# Side-chain replacements in a nanobody directed at a STAS domain

The binder covers a mostly helical surface of a STAS domain-containing protein from Planctomycetales. Acidic side chains lie toward one end of this surface and several lysines toward the other, with aliphatic and aromatic residues between them. All structures and binding outcomes described here are computed, and none is measured.

Target sequence: MTPRCRQERNPMSSPKFFRVESSDDALIIAAVANIHGLVEDEVRDECDALIEQLEKNNSKHAIIDLEALDYFGSIMLELMVVVWKKVNKSGGTFAVCSVSKVGQEILKTAKFDTIWPILKSREEAIANVNS

Starting binder, a 120-residue nanobody (VHH): QVQLVESGGGLVQPGGSLRLSCAASGFIFGVLLTSWVRQAPGEGFEWVSSIDEDGDTIDGDSAKGRFTTSRDDAKNTLYLQMSNLQPEDTGVYYCATIRSLSRFPIEVSWGQGTQVTVSS

This is the structural model for those sequences.
């Protein structure tokens, strides 16, 4: 509930669309706002910045939390592939969680459901990547 | 639209090798990922391996140590070199692409598949 950043610093310039958290050896990337429609250029810019930041991160595992999204498009999928590649190269585990029914159909159509663990909740995803 | 044609499947004995090809044609811009996926009789799809737009490969558990994915950009052809094949590798092998362009829906294309049968 209460952000942990409040204890160390005030996140005055929090990104509009993504929030990055750490849990043990896992990096958690959560979509926190609707990322469709007219904001596409802003989402792309934030996604590019996030990817650059991730190149410097040494977390072994990664989790993408899609709870805030009722569906997603090409920008979000590209981000998931980039994060998956990074984690796979370091021998870690990649998981996706809290995917809507529509989101699950998108992933199934692209066969990512055969590649990625898709868990019901963030807790299950954390347990999955740490097992 | 991307068109994909798989070839190179066949009957092979356990321990044998095969090289599968996936020839791509049509509009190939924006290809985010190309994957090998297989389906054994009466079962669901199993991811085998993927290659991204930079040529980096990612292997599934079934492929590690036995299968090698490569690409010939001049021919727009993806290859799967399979070695030490076992009966559980029997199935139809599909090539699938995902095109990801801004302002357009994600586009998924499949080939027709090529049969691999590993039997004594």
């Amino acid at each position: 509930m209460t952000p942990r950043c409040r204890q160390e610093r005030n996140p005055m310039s929090s990104p509009k669309f993504f929030r990055v958290e750490s849990s043990d050896d896992a990096l958690i990337i959560a979509a926190v706002a609707n990322i469709h429609g007219l904001v596409e250029d802003e989402v792309r810019d934030e996604c590019d910045a996030l990817i650059e930041q991730l190149e410097k991160n040494n977390s072994k595992h990664a989790i993408i939390d899609l709870e805030a999204l009722d569906y997603f498009g090409s920008i979000m999928l590209e981000l998931m592939v980039v994060v998956w590649k990074k984690v796979n190269k370091s021998g870690g585990t990649f998981a996706v969680c809290s995917v809507s029914k529509v989101g699950q159909e998108i992933l199934k159509t692209a066969k990512f459901d055969t590649i990625w663990p898709i868990l019901k909740s963030r807790e299950e995803a954390i347990a999955n990547v740490n097992s | 639209q991307v068109q994909l044609v798989e070839s190179g499947g066949g009957l092979v004995q356990p321990g044998g090798s095969l090289r599968l090809s996936c020839a791509a044609s049509g509009f190939i811009f924006g290809v985010l990922l190309t994957s090998w996926v297989r389906q054994a009789p009466g079962e669901g799809f199993e991811w085998v391996s993927s290659i991204d737009e930079d040529g980096d490969t990612i292997d599934g558990d079934s492929a590690k140590g036995r299968f090698t994915t490569s690409r010939d950009d001049a021919k727009n052809t993806l290859y799967l070199q399979m070695s030490n094949l076992q009966p559980e590798d029997t199935g139809v092998y599909y090539c699938a692409t995902i095109r990801s362009l801004s302002r357009f829906p994600i586009e998924v294309s499949w080939g027709q598949g090529t049969q691999v049968t590993v039997s004594s």

Numbering is sequential along each chain and follows no antibody scheme. In the starting model, the binder's CDR3 runs along target E40, R44, S74 and L77 and reaches A110 and F112. CDR1 meets target L77, E78, W84 and F112, while CDR2 meets W84, K85, N88 and K89. Framework residues F45, W47 and W110 cover target W84, K111, T114 and I115.

Each step modifies the parent, meaning the best design so far, and is compared with it. All replacements are in the binder.

## 1. S100Y and P105R

Consider S100Y and P105R, both in CDR3. Relative to the starting design, the predicted affinity is raised. S100 rests on target S74 and hydrogen-bonds to its backbone, whereas Y100 lies against target E78 and hydrogen-bonds to it. P105 has no stable contact, and R105 only grazes S74.

The pose shifts: binder R103 gains a salt bridge to target D45 and packs against R44 despite their like charges. Binder L32 leaves L77 and E78, and L33 leaves F112. The new polar bonds may outweigh these losses, but neither replacement can be credited alone. Both are carried forward.

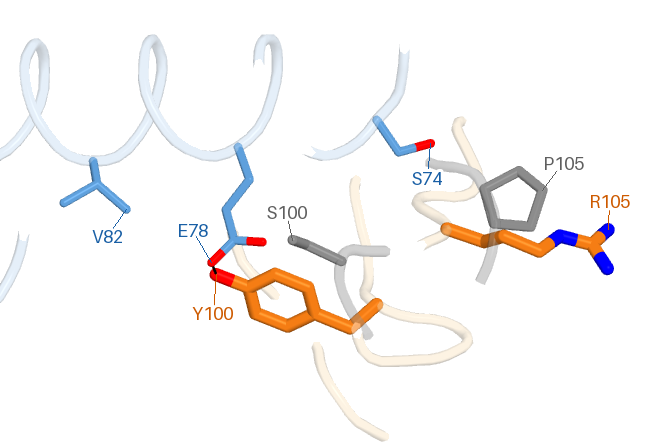
S100Y and P105R near target S74, E78 and V82, with the old binder laid onto the new pose; old side chains are gray, new ones orange and target residues blue. In every panel, a dashed line is a polar contact in that particular model; some don't hold up in repeat predictions, and the text doesn't count them.

## 2. Y100Q

If the binder undergoes Y100Q, its complex is predicted to form far less readily. No reliable pose emerges. Glutamine can donate a hydrogen bond but lacks the rigid ring that Y100 lays against target E78, so the parent's pose probably relies on that shape as well as on polarity. Y100 stays.

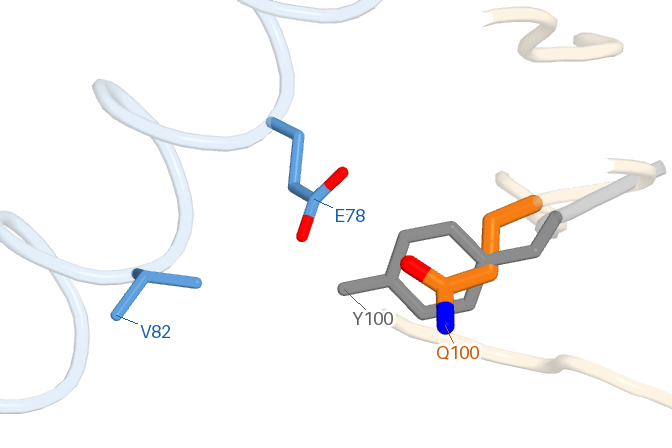
Y100Q near target E78 and V82, with the variant laid onto the parent's pose.

## 3. R103S and I106T

With R103S and I106T in CDR3, the modelled binder grips the target much worse. Its placement becomes uncertain. In the parent, R103 engages target R44 and D45, while I106 packs against S74, L77 and E78 and bonds to S74 through its backbone. Serine removes the charge that pairs with D45, and threonine offers less nonpolar surface. Either could be responsible, and neither is kept.

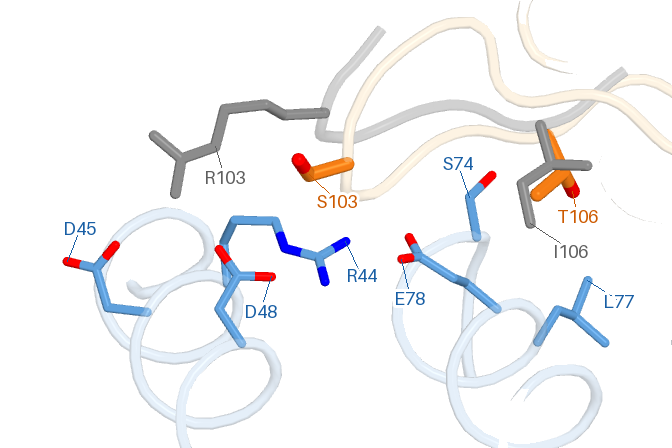
R103S and I106T laid onto the parent's pose, near target R44, D45, S74, L77 and E78.

## 4. F104P and R105N

The CDR3 pair F104P and R105N is expected to weaken the complex. F104 spreads over target E40, D41, R44 and I75 and makes a backbone hydrogen bond to S74. Proline, which has neither an aromatic ring nor a backbone NH, merely brushes G73 and S74. N105 loses the marginal contact of R105.

Elsewhere, the salt bridges from binder R103 to target D45 and from binder D56 to target K89 disappear. The lost ring is a plausible cause, although the pairing prevents a firm assignment. The parent is unchanged.

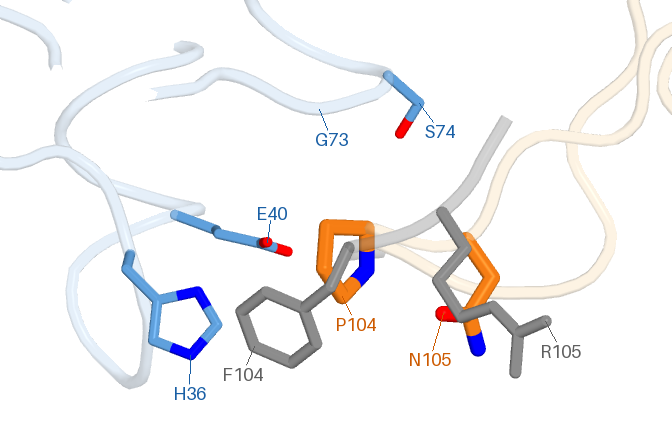
F104P and R105N near target H36, E40, G73 and S74, with the old binder laid onto the new pose.

## 5. S50M and I106K

With S50M and I106K applied, predicted binding is greatly reduced. The model cannot settle on a pose. S50, in CDR2, only skims target W84, and methionine may be too large there. Lysine at 106 might pair with target E78, but it would also bring a charge against nonpolar L77. The two effects cannot be separated, and both replacements are dropped.

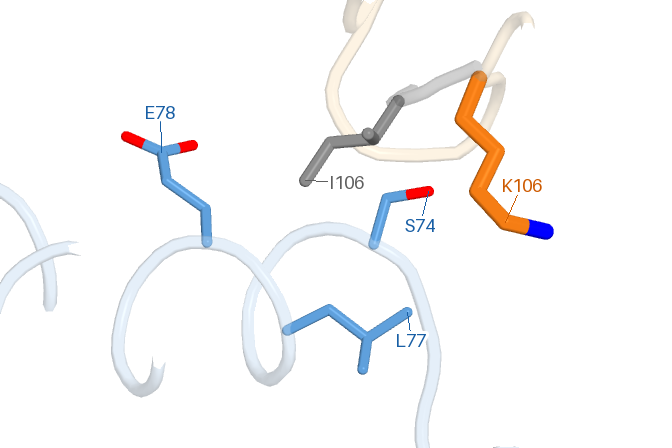
I106K laid onto the parent's pose beside target S74, L77 and E78.

## 6. I58K

Given I58K in CDR2, the model would expect sharply diminished binding. I58 nestles against target W84, K85 and N88, whereas the variant has no dependable pose. Lysine probably fits poorly because it trades a compact hydrophobic group for a positive charge close to target K85 and K89. I58 is retained.

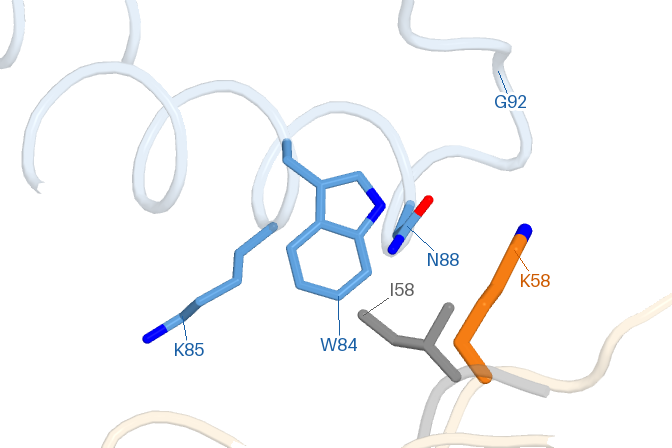
I58K with target W84, K85, N88 and G92.

## 7. F104R

Consider F104R alone: the computed affinity is lowered. R104 forms a salt bridge with target E40 and a hydrogen bond to the backbone of G37, but gives up the phenylalanine's contacts with D41, R44, I75 and S74. As the pose shifts, binder Y100 no longer packs on E78 and R103 loses its bridge to D45.

Together with step 4, this suggests that broad aromatic packing holds CDR3 in place better than an added charge pair does. F104 remains.

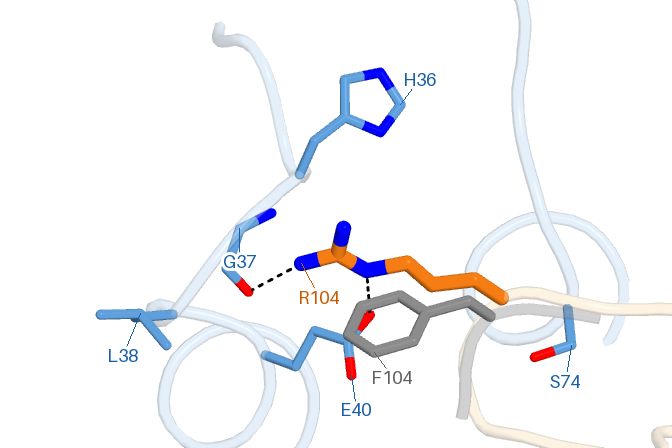
F104R near target H36, G37, L38, E40 and S74, with the old binder laid onto the new pose.

## 8. L32I

If CDR1 undergoes L32I, the complex is predicted to form much less readily. L32 packs against target V81, while I32 has only glancing contact with S74, L77 and V81. In the shifted pose, binder E53 approaches the like-charged target E78, the bridge from binder D56 to K89 breaks, and Y100 stops packing on E78. Isoleucine branches closer to the backbone than leucine, which may spoil the fit despite its equal size. The replacement is discarded.

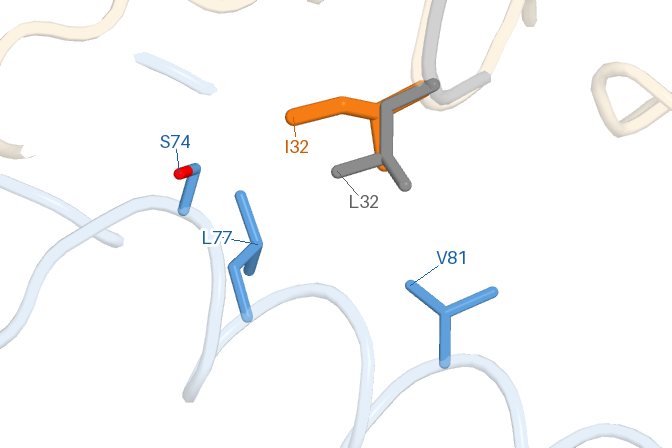
L32I near target S74, L77 and V81, with the old binder laid onto the new pose.

## 9. L32P

With L32P, the modelled binder grips the target far worse. No convincing pose is found. Proline has less reach toward target V81 and constrains the CDR1 backbone. Both variants at this position point to a need for leucine's shape, beyond nonpolar character alone. L32 stays.

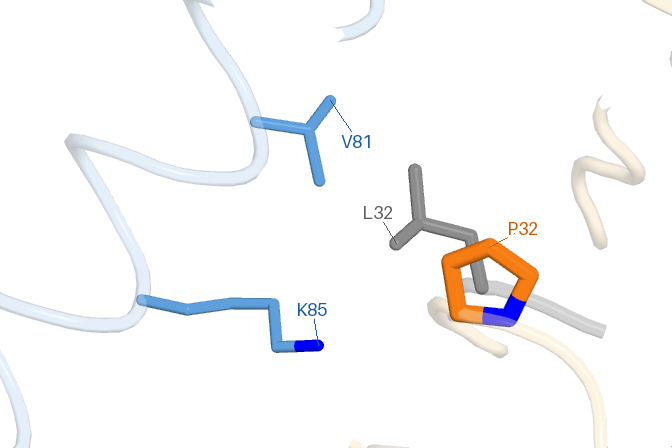
L32P laid onto the parent's pose near target V81 and K85.

## 10. D56N and I58P

The CDR2 pair D56N and I58P is expected to weaken the complex severely. The variant cannot be placed with confidence. Asparagine removes the charge that pairs with target K89. Proline shortens the side chain facing W84, K85 and N88 and may distort the backbone. Step 6 makes position 58 a suspect without clearing D56N, and neither replacement is adopted.

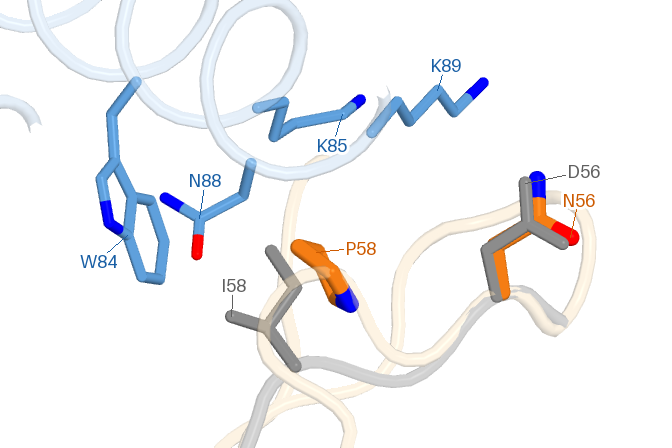
D56N and I58P laid onto the parent's pose near target W84, K85, N88 and K89.

## 11. I106L

With I106L applied, predicted binding is greatly enhanced. L106 keeps the backbone hydrogen bond to target S74 and packs against the same S74, L77 and E78, so the contacts do not explain the gain. Moving the branch point outward may let the side chain sit more comfortably on this helix, echoing the preference at position 32. This variant becomes the parent.

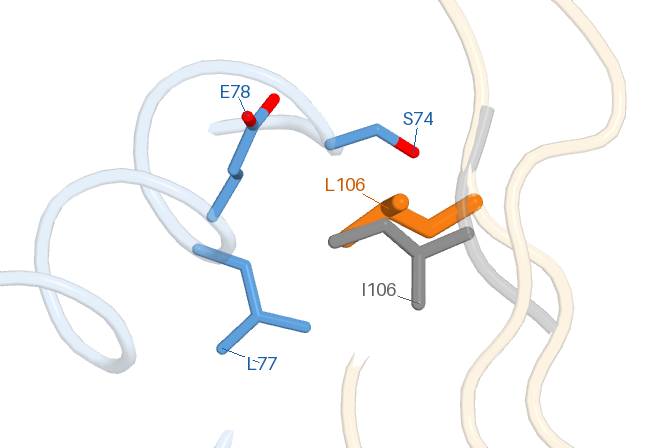
I106L with target S74, L77 and E78.

## 12. D56S

Given D56S, the model would expect essentially unaltered binding. D56 packs against target K89 and forms a salt bridge with it, while S56 hardly reaches it. Binder L33 regains contact with target F112. The bridge therefore appears dispensable in this parent, which adds to the suspicion on I58P in step 10. With no clear gain, D56 is kept.

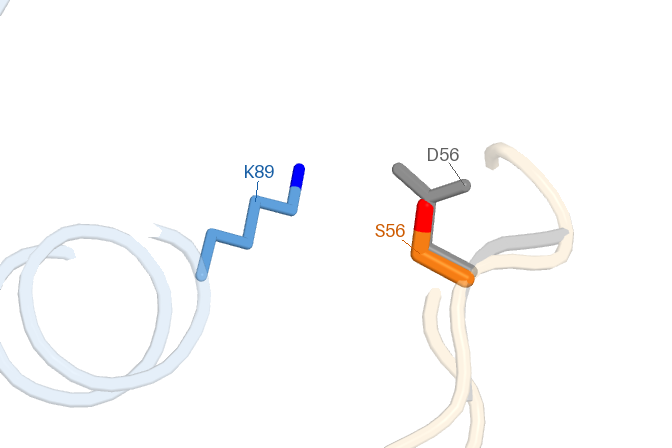
D56S beside target K89.

## 13. I98S

Consider I98S in CDR3. Relative to the parent, the predicted affinity is lowered drastically. I98 rests against the ring of target F112, and the serine variant yields no trustworthy pose. A small hydroxyl-bearing side chain probably leaves that hydrophobic patch poorly covered. I98 is retained.

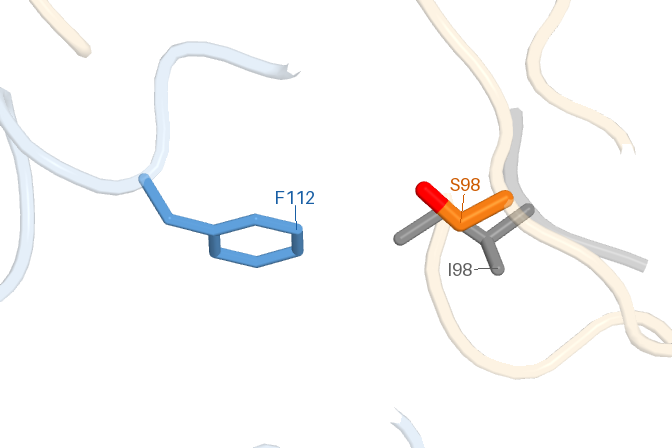
I98S laid onto the parent's pose beside target F112.

## 14. T34Q

If CDR1 undergoes T34Q, the complex is predicted to form more readily. Neither threonine nor glutamine makes a lasting contact with the target, although neighboring L33 now packs against target F112. An indirect effect on CDR1 is possible, but that contact also appears in step 12 without a gain, so the cause remains uncertain. Q34 is carried forward.

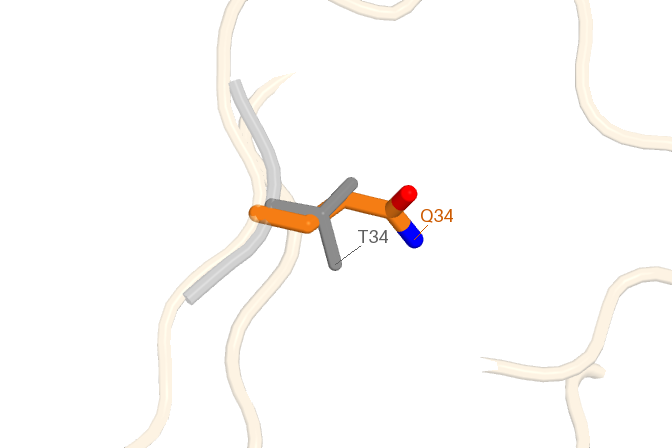
T34Q, with no target residue close enough to be drawn.

## 15. S50N

With S50N, the modelled binder grips the target worse. S50 lightly touches target W84 and I115, whereas N50 presses against W84. The added contact may crowd the tryptophan or put a polar amide in largely nonpolar surroundings. A preference for a small residue would also fit step 5, although that variant carries a second replacement. S50 stays.

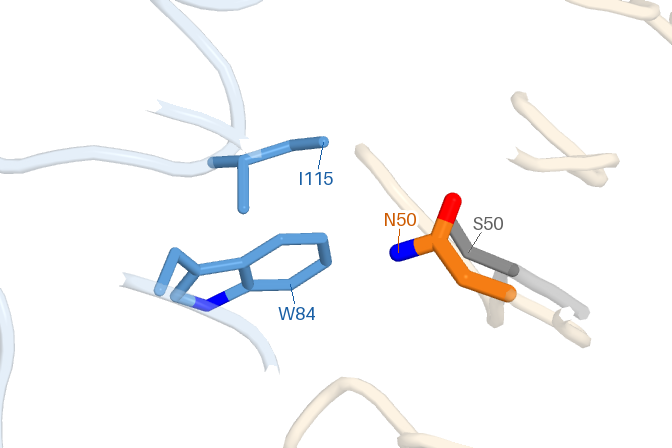
S50N with target W84 and I115.

## 16. R105S and L106Q

The CDR3 pair R105S and L106Q is expected to weaken the complex greatly. No pose is well supported. In the present parent, R105 forms a salt bridge with target E40, which serine cannot make. Glutamine puts a polar group where L106 packs against S74, L77 and E78. All three variants with a polar or charged residue at 106 fare badly, but each includes another replacement. This pair is not kept.

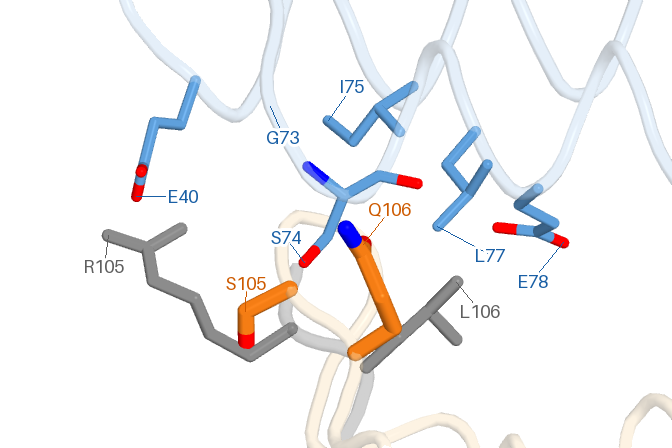
R105S and L106Q laid onto the parent's pose near target E40, S74, L77 and E78.

## The resulting design

The best design is that of step 14, carrying T34Q, S100Y, P105R and I106L. Its interface is modelled with confidence, and its predicted binding is far better than that of the starting nanobody.

Final sequence: QVQLVESGGGLVQPGGSLRLSCAASGFIFGVLLQSWVRQAPGEGFEWVSSIDEDGDTIDGDSAKGRFTTSRDDAKNTLYLQMSNLQPEDTGVYYCATIRYLSRFRLEVSWGQGTQVTVSS

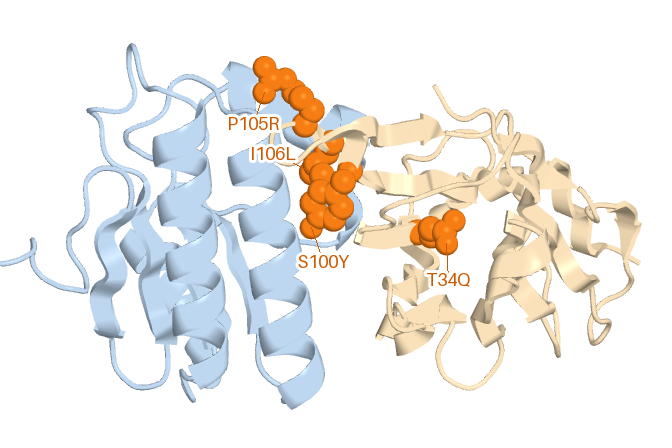
The whole final complex, with the target in pale blue, the binder in pale orange and side chains that differ from the start as orange spheres.

## What the predictions favor on this target

The predictions favor closely fitted nonpolar side chains across the middle of the site. On the binder, these are leucine at 106 against target S74, L77 and E78, leucine at 32 against V81, isoleucine at 98 against F112, and isoleucine at 58 against W84, K85 and N88. Aromatic residues suit CDR3, with Y100 on target E78 and F104 across E40, D41 and R44. Small serine is preferred at 50, and glutamine is favored over threonine at 34 for unclear reasons.

Complementary charges border this core. Binder R103 pairs with target D41 and D45, and R105 with E40, although neither position is tested alone. Binder D52, E53 and D56 face target K85 and K89, with D56 apparently optional. The framework contacts of F45, W47 and W110 persist but are untested.

The predictions argue against isoleucine or proline at 32, lysine at 58, serine at 98, a bulkier polar residue at 50, and loss of the ring at 100 or 104. Less conclusively, they also disfavor proline at 58 and polar residues at 106.